# Substitution series of a nanobody against a Nocardia DUF4440 protein

The target was a DUF4440 domain-containing protein from Nocardia.

Target sequence: MSAHPHLADVVAALHFDLAEWMSSNAPPKVFDRFANALHDTFSAVTTVGQVVDRDTLLAGVWSAKNSQPGLEIEVTDFEELAHSGKIVTVRFVAENSMAGLRTRRLVTAILFVADHGYLWRSVHETAVPAAE

Starting nanobody (VHH), numbered sequentially along the chain: DVQLVESGGGLVQAGGSLRLSCAASGFTVSDYIMYWGRQAPGKGREWVSFILPDDNDTAYASSVKGRFTISRDNAKNTLYLQMNNLKPEDTALYYCAKLSSDEGDNWSSSWGQGTQVTVSS

Predicted starting complex, target first:
């Protein structure tokens, strides 16, 4: 009996929930699931080099409900970089697509191991140059 | 200059009520997403409630849903948090914040200094 889900699935599920929230009139439980996955000290470094704390990110995500119809986020190239005690570091590519536009970012993230899953401690996103 | 000043905190018994106020200056409250957050001793910050420029679009953390109500008075340029059925777990420094956004998803917050709420059992 597994107590922890596979990390690649954890990463994909978070981005699926984010895309569902932003692309549709999703029920509040989708937002709650996204929010509860974030550790209370969570922060993100965005592709424009700004540090965004957990409260600011959640306010922004809430305000973006159903703002991007057709948005999909695909996670690829997942790699576990390190696992030491209850700290796990991962890398992956996230690609947003909507209305024929595709944007891609390379992400390094730190997660904490919790009793029944993981809590996201931080992400660092770097924009990938546009593809032809 | 953006300024946010919280008031209305204090000591209250469990089951009681308080109403927090956040007086804003340097911007118009109704033009921005506003929110309340809190920080309990020894813990990280926790969002409590958001209100969008459309007063009908509000959100609450699951721990306060049904007990807290966010609102604003545009004539007074003031944000409120009505807190009912308070629990010891609600003890925290409560602060209001203004969300700003650049093009894309470049969000940032401006915070007040906070007002202390202490709920005794």
């Amino acid at each position: 009996m597994s107590a922890h889900p596979h990390l690649a699935d954890v990463v994909a599920a978070l981005h699926f929930d984010l895309a569902e929230w932003m692309s549709s009139n999703a029920p509040p439980k989708v937002f709650d699931r996204f929010a509860n996955a974030l550790h209370d000290t969570f922060s993100a470094v965005t592709t424009v080099g700004q540090v965004v704390d957990r409260d600011t990110l959640l306010a922004g995500v809430w305000s973006a409900k159903n703002s991007q119809p057709g948005l999909e986020i695909e996670v690829t190239d997942f790699e576990e970089l390190a696992h030491s005690g209850k700290i796990v570091t991962v890398r992956f590519v996230a690609e947003n697509s909507m209305a024929g536009l595709r944007t891609r970012r390379l992400v390094t993230a730190i997660l904490f191991v919790a009793d029944h899953g993981y809590l996201w401690r931080s992400v660092h996103e770097t924009a990938v140059p546009a593809a032809e | 200059d953006v300024q946010l000043v919280e008031s209305g905190g204090g000591l209250v018994q469990a089951g009681g009520s308080l109403r927090l106020s956040c007086a804003a200056s340097g911007f118009t409250v109704s033009d921005y997403i506003m929110y309340w957050g809190r920080q309990a001793p020894g813990k990280g910050r926790e969002w409590v409630s958001f209100i969008l420029p459309d007063d009908n679009d509000t959100a609450y953390a699951s721990s306060v849903k049904g007990r807290f109500t966010i609102s604003r008075d545009n004539a007074k340029n003031t944000l409120y948090l009505q807190m009912n059925n308070l629990k010891p777990e609600d003890t925290a420094l409560y602060y209001c914040a203004k969300l700003s956004s650049d093009e894309g998803d470049n969000w940032s917050s401006s915070w007040g200094q906070g007002t202390q709420v202490t709920v005794s059992s």

All structures and all changes in binding described here were computed, and none was measured.

(1) The first design combined D57N in CDR2 with L99Q in CDR3. In the starting nanobody, which served as the initial reference, D57 formed a hydrogen bond to target W62, and L99 lay against target T56 and A59. Predicted binding was reduced, and neither substitution was kept. The variant could not be placed on the target with confidence. A polar glutamine may have suited the helix surface less well than leucine, or the neutral asparagine may have been a poorer hydrogen-bond acceptor, but the two effects could not be separated.

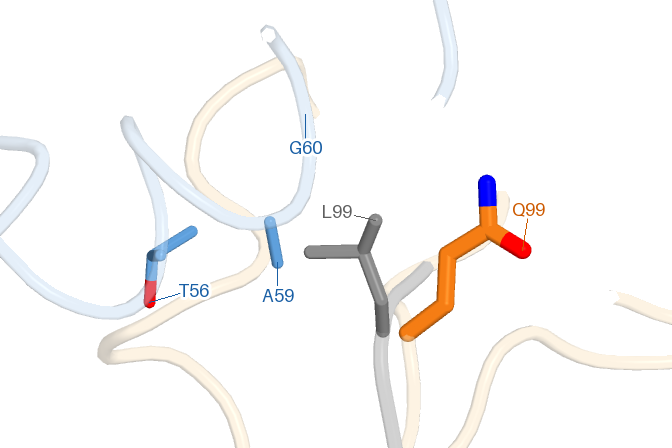
L99Q laid onto the reference pose, with the old side chain in gray, the new one in orange and target T56, A59 and G60 in blue. Here and below, any dashes link polar atoms that lie close in one sampled model; only those that persist from model to model count as bonds in the text.

(2) F50A replaced a CDR2 phenylalanine that rested on L58, A59 and W62 of a target helix. The predicted effect was negative, and F50 was retained. No reliable binding pose was obtained. Alanine keeps only a methyl group, which probably left this hydrophobic patch poorly covered.

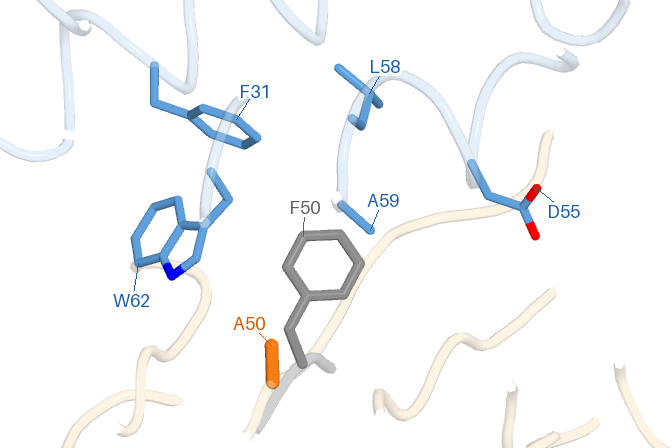
F50A with target F31, D55, L58, A59 and W62.

(3) D105I altered a CDR3 aspartate that only grazed target M22 and Q68. The design scored below the reference and was set aside. Its pose was uncertain, and the marginal contacts of the aspartate did little to explain the result. One possibility is that a bulky, β-branched residue disfavored the loop conformation needed for binding.

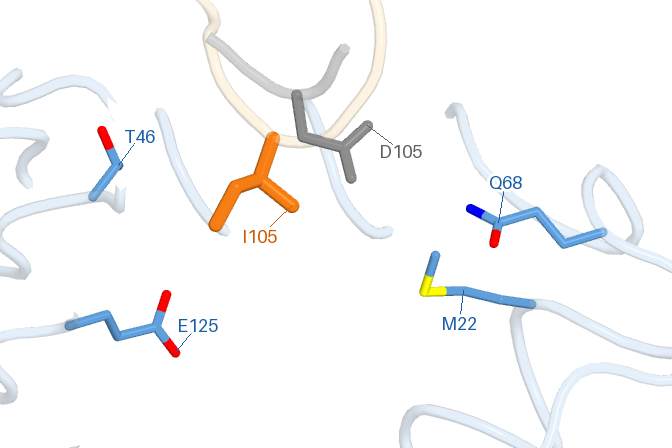
D105I with target M22, T46, Q68 and E125.

(4) S109G removed the side chain of a CDR3 serine that both packed against and hydrogen-bonded to target T56. The substitution was predicted to destabilize the complex, so the serine stayed. The variant had no dependable pose. Loss of the small polar contact was a likely cause, and the added flexibility of glycine may have contributed.

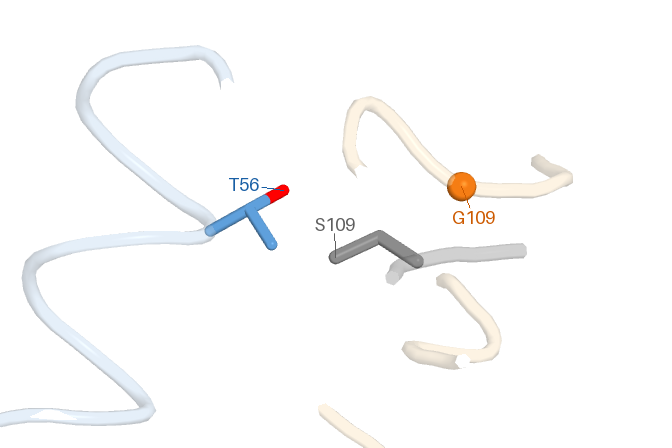
S109G with target T56.

(5) The neighboring CDR3 residue, which made only light contact with target T56, was changed by S108Y. This was predicted to be damaging and was not adopted. The complex could not be modelled confidently. A large aromatic ring may have been hard to accommodate so close to the contacts made by binder W107 and S109.

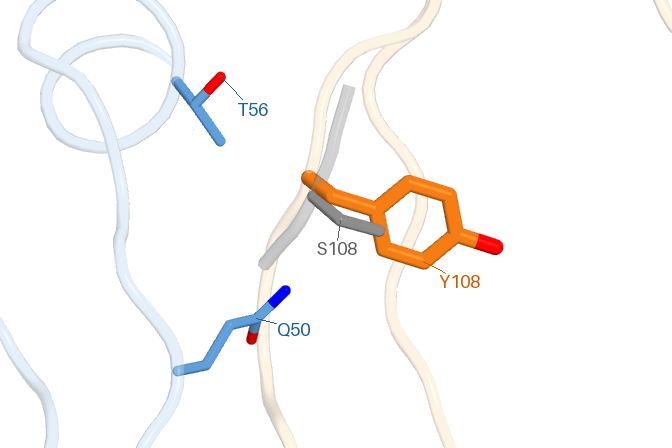
S108Y with target Q50 and T56.

(6) S108L placed an aliphatic side chain at the same position beside target T56. Predicted binding was reduced relative to the reference, which remained the starting nanobody. Again the pose was unresolved. Taken with the tyrosine result, this suggested that the site favored a small or polar residue over a bulky hydrophobic one.

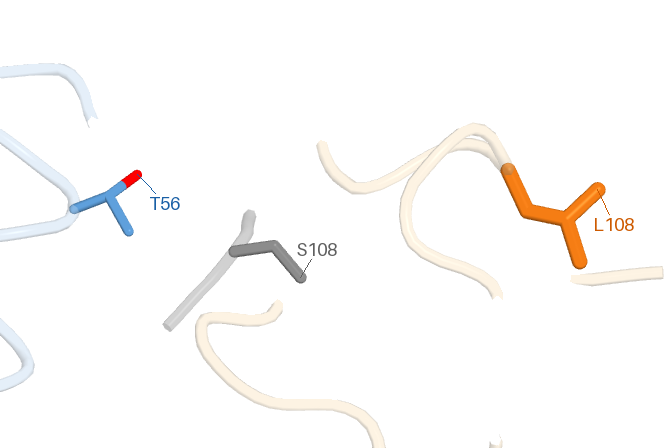
S108L laid onto the reference pose, with target T56.

(7) I33T exchanged a CDR1 isoleucine that lay against target S63. The predicted effect was strongly positive, and this design became the reference. In its model, T33 only brushed S63, so added contact did not account for the gain. Threonine keeps the β-branch of isoleucine but is smaller and carries a hydroxyl group. It may have relieved crowding against the helix while giving the target serine a more compatible, polar neighbor.

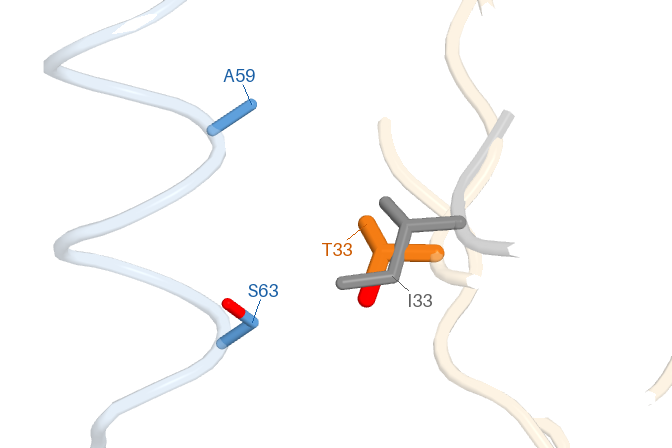
I33T with target A59 and S63.

(8) Y35S shortened a CDR1 tyrosine that packed against target D55 and A59. The design scored far below the reference and was dropped. S35 made no persistent contact with the target. Although both residues carry a hydroxyl group, serine apparently lacked the reach and flat surface that allowed tyrosine to meet the helix.

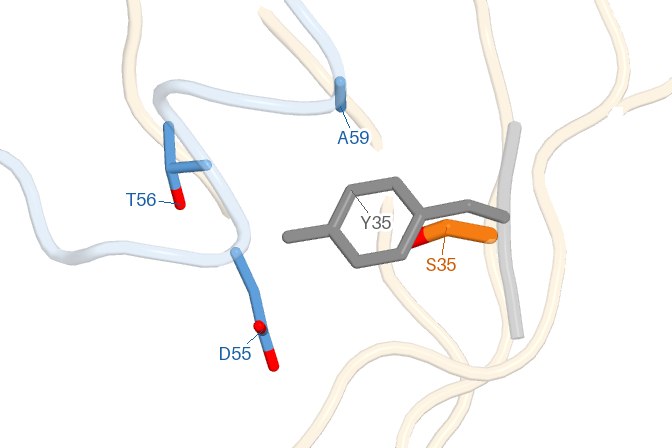
Y35S with target D55, T56 and A59.

(9) L52S in CDR2 was paired with S101E in CDR3. In the reference, L52 touched target W62 and S63, whereas S101 had no stable target contact. Predicted binding was improved, and both substitutions were carried into the new reference. S52 still contacted W62 but no longer packed against S63, and E101 did not engage the target. Binder T33 and D57 both gained packing against W62. The smaller residue at position 52 may have let its neighbors close around the tryptophan, although neither substitution was tested alone and an indirect contribution from E101 remained possible.

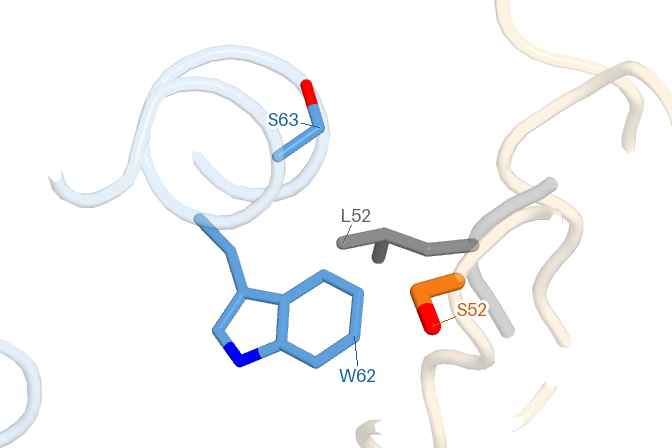
L52S with target W62 and S63.

(10) D55G changed an aspartate in the binder's CDR2 that had no consistent contact with the target. It was predicted to destabilize the complex markedly and was rejected. G55 likewise made no lasting contact, but the pose shifted and binder N106 lost its packing against target V48. The aspartate may have helped to hold the CDR2 turn in shape, so that a flexible glycine there affected how the whole nanobody sat.

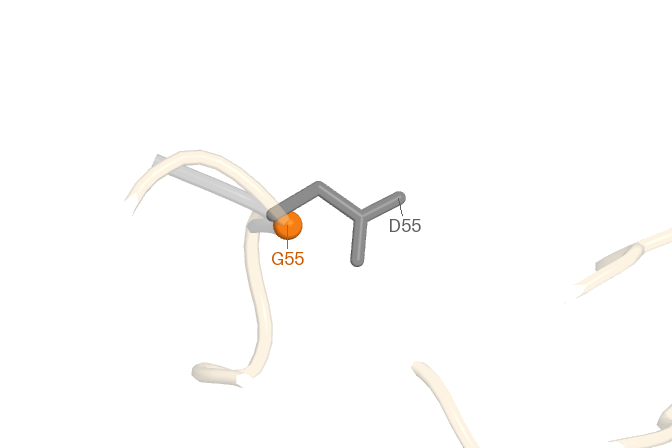
Binder D55G, with the earlier binder laid onto the new pose and no target residue near enough to be drawn.

(11) D105G removed the side chain of the CDR3 aspartate varied in design 3, which in the current reference had no sustained target contact. The substitution was predicted to be advantageous, and the design became the reference. G105 formed no regular contact either, so the benefit appeared to be indirect. Glycine can adopt backbone angles that are unfavorable for other residues and may have helped the loop to position the nearby binder W107. That reading would also fit the negative result for the more restricted isoleucine.

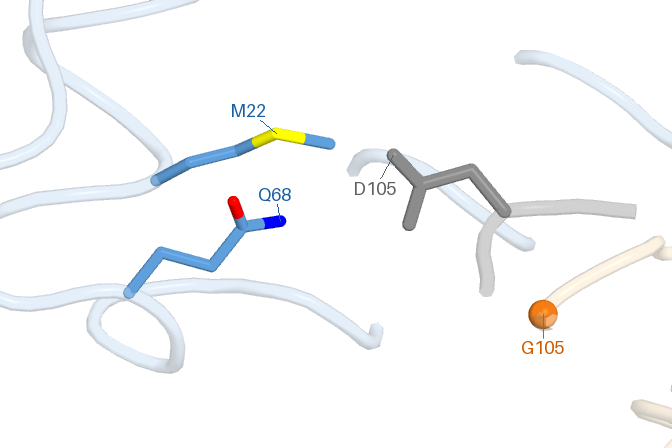
D105G with target M22 and Q68.

(12) S108P was introduced in CDR3, where the serine now lightly touched target Q50 and T56. Predicted binding was greatly reduced, and S108 was kept. No trustworthy pose emerged. Proline restricts the backbone and lacks an amide hydrogen, either of which could have distorted the segment between binder W107 and S109. Together with designs 5 and 6, this pointed to a position sensitive to both bulk and backbone geometry.

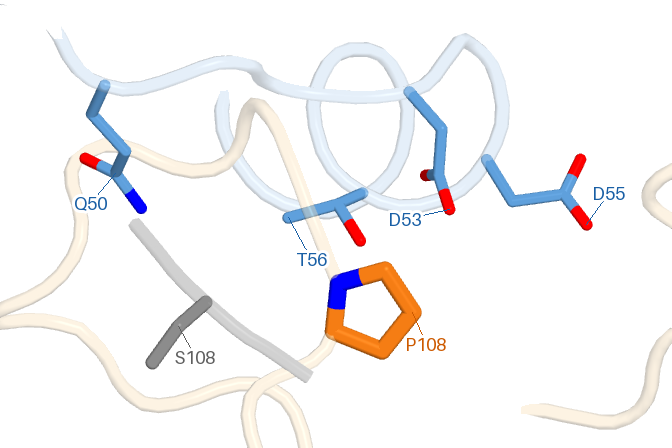
S108P laid onto the reference pose, with target Q50, D53, D55 and T56.

(13) T58K put a long, positively charged side chain at a CDR2 position that made glancing contact with target W62. Predicted binding was essentially unchanged, and the reference was not replaced. K58 touched W62 just as lightly. The side chain probably pointed mostly toward solvent, where either polar residue could be accommodated.

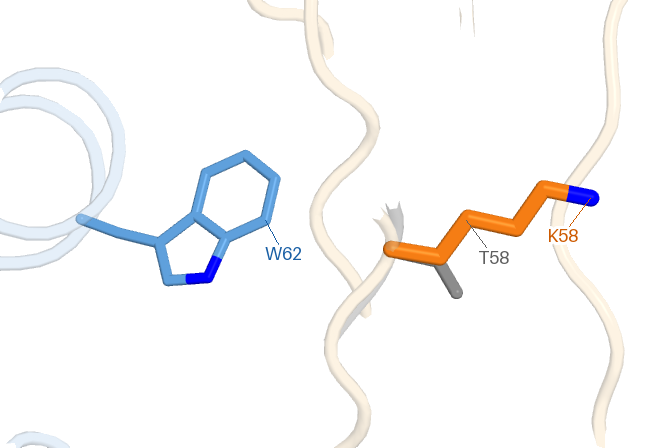
T58K with target W62.

(14) L99V shortened the CDR3 leucine, which in this reference covered target A59 and G60. The predicted effect was negative, and the leucine was retained. V99 still packed against A59 but no longer against G60. Alanine and glycine leave a shallow stretch on the target helix, and the longer leucine seemed better able to span it.

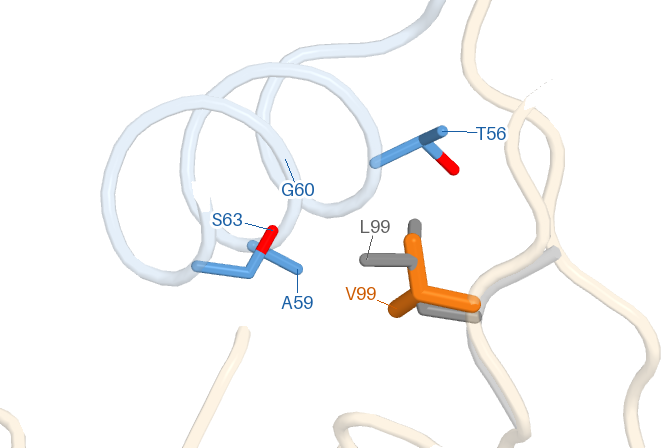
L99V with target T56, A59, G60 and S63.

(15) F50V replaced the CDR2 ring that by now contacted target F31, L58, A59 and W62. The design scored below the reference and was not taken forward. Of these partners V50 kept only W62, and binder T33 and S52 both lost their packing against that tryptophan. As with F50A, a smaller hydrophobic residue appeared insufficient. The phenyl ring probably both filled the patch and supported the arrangement of its neighbors around W62.

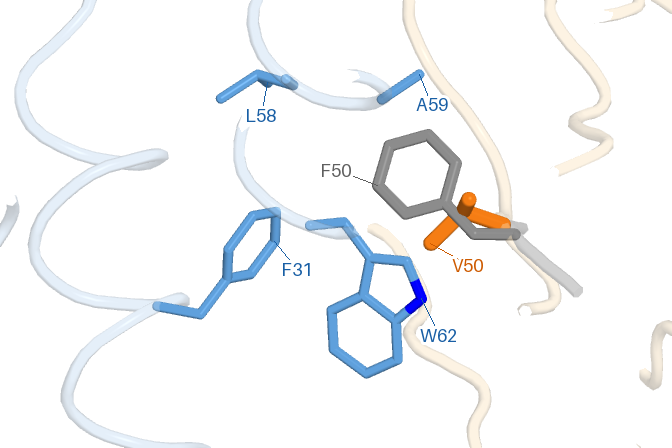
F50V with target F31, L58, A59 and W62.

(16) D57V in CDR2 was combined with W107S in CDR3. D57 had rested against target W62, while W107 had packed against target M22, L57, G60 and V61 and formed a backbone hydrogen bond with target Q50. The pair was predicted to be severely damaging and was discarded. The model gave no reliable placement of the nanobody. Removal of the large indole from a hydrophobic site was a plausible cause, but its share could not be distinguished from that of D57V.

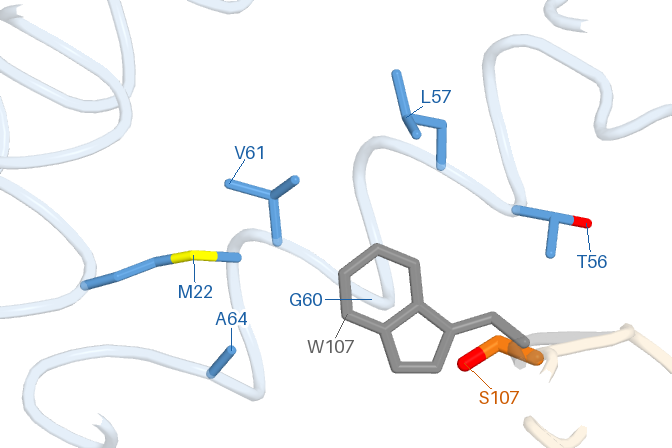
W107S laid onto the reference pose, with target M22, T56, L57, G60, V61 and A64.

(17) D57G was combined with L99V, altering the binder residues that lay against target W62 and against target A59 and G60, respectively. Predicted binding was sharply reduced, and the reference stood. G57 only skimmed W62, and V99 made little contact with A59. Framework residue W47 of the binder gained packing against target D55 and L58, which evidently did not compensate. Because L99V alone had a milder predicted effect, loss of the aspartate side chain probably added to the penalty, at least in this combination.

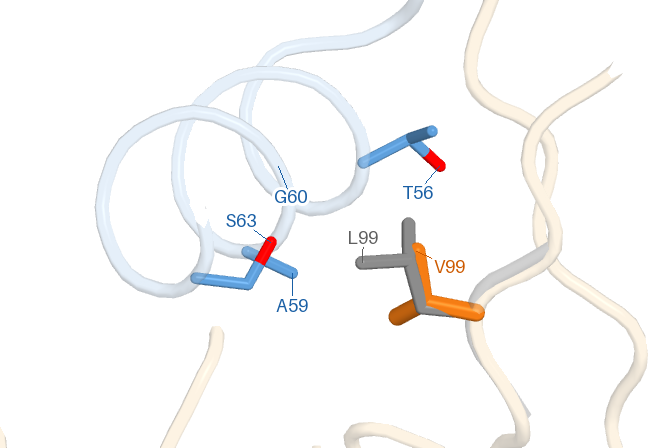
L99V in the design that also carried D57G, with target T56, A59, G60 and S63.

The best design overall was design 11, which carried I33T, L52S, S101E and D105G. Its predicted binding was greatly improved over that of the starting nanobody.

Final sequence: DVQLVESGGGLVQAGGSLRLSCAASGFTVSDYTMYWGRQAPGKGREWVSFISPDDNDTAYASSVKGRFTISRDNAKNTLYLQMNNLKPEDTALYYCAKLSEDEGGNWSSSWGQGTQVTVSS

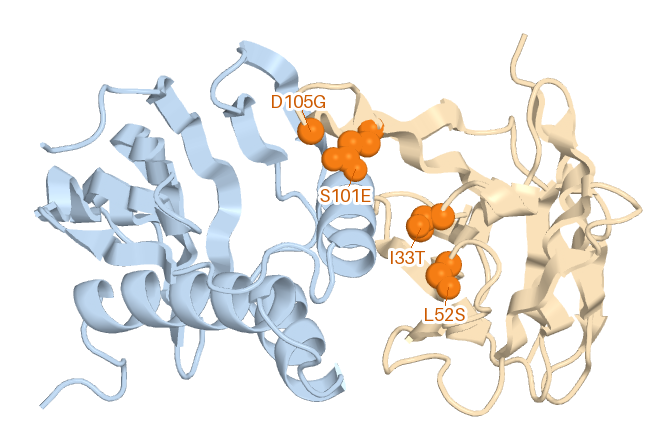
The whole final complex, with the target in pale blue, the binder in pale orange and the side chains that differ from the start as orange spheres.

The final interface was modelled with confidence and centered on the target helix running from R54 to A64. Binder T33, F50, S52, D57 and A59 surrounded target W62, and T33 also packed against and hydrogen-bonded to target S63. Binder Y35, L99, W107 and S109 covered adjoining parts of the helix. In the framework, R45 formed a salt bridge with target D53, and W111 lay against the same residue. Binder Y95 hydrogen-bonded to target D55, while W47 made a backbone hydrogen bond with that aspartate and touched target F31. These framework positions were not varied, so their importance was inferred from contacts alone.

For this target, the predictions favored large aromatic side chains at binder positions 35 and 50, and probably at 107, along with the reach of leucine at 99. Small polar residues were preferred beside the helix's hydroxyl-bearing side chains: threonine at 33, serine at 108 and 109, and possibly serine at 52, which was tested only together with E101. Glycine was favored at binder position 105 and aspartate at 55, even though neither steadily touched the target, and no design that replaced binder D57 matched its reference. The predictions argued against trimming the side chains that covered the helix, placing bulky hydrophobic residues at 33, 105 or 108, and introducing proline at 108 or glycine at 55 or 109.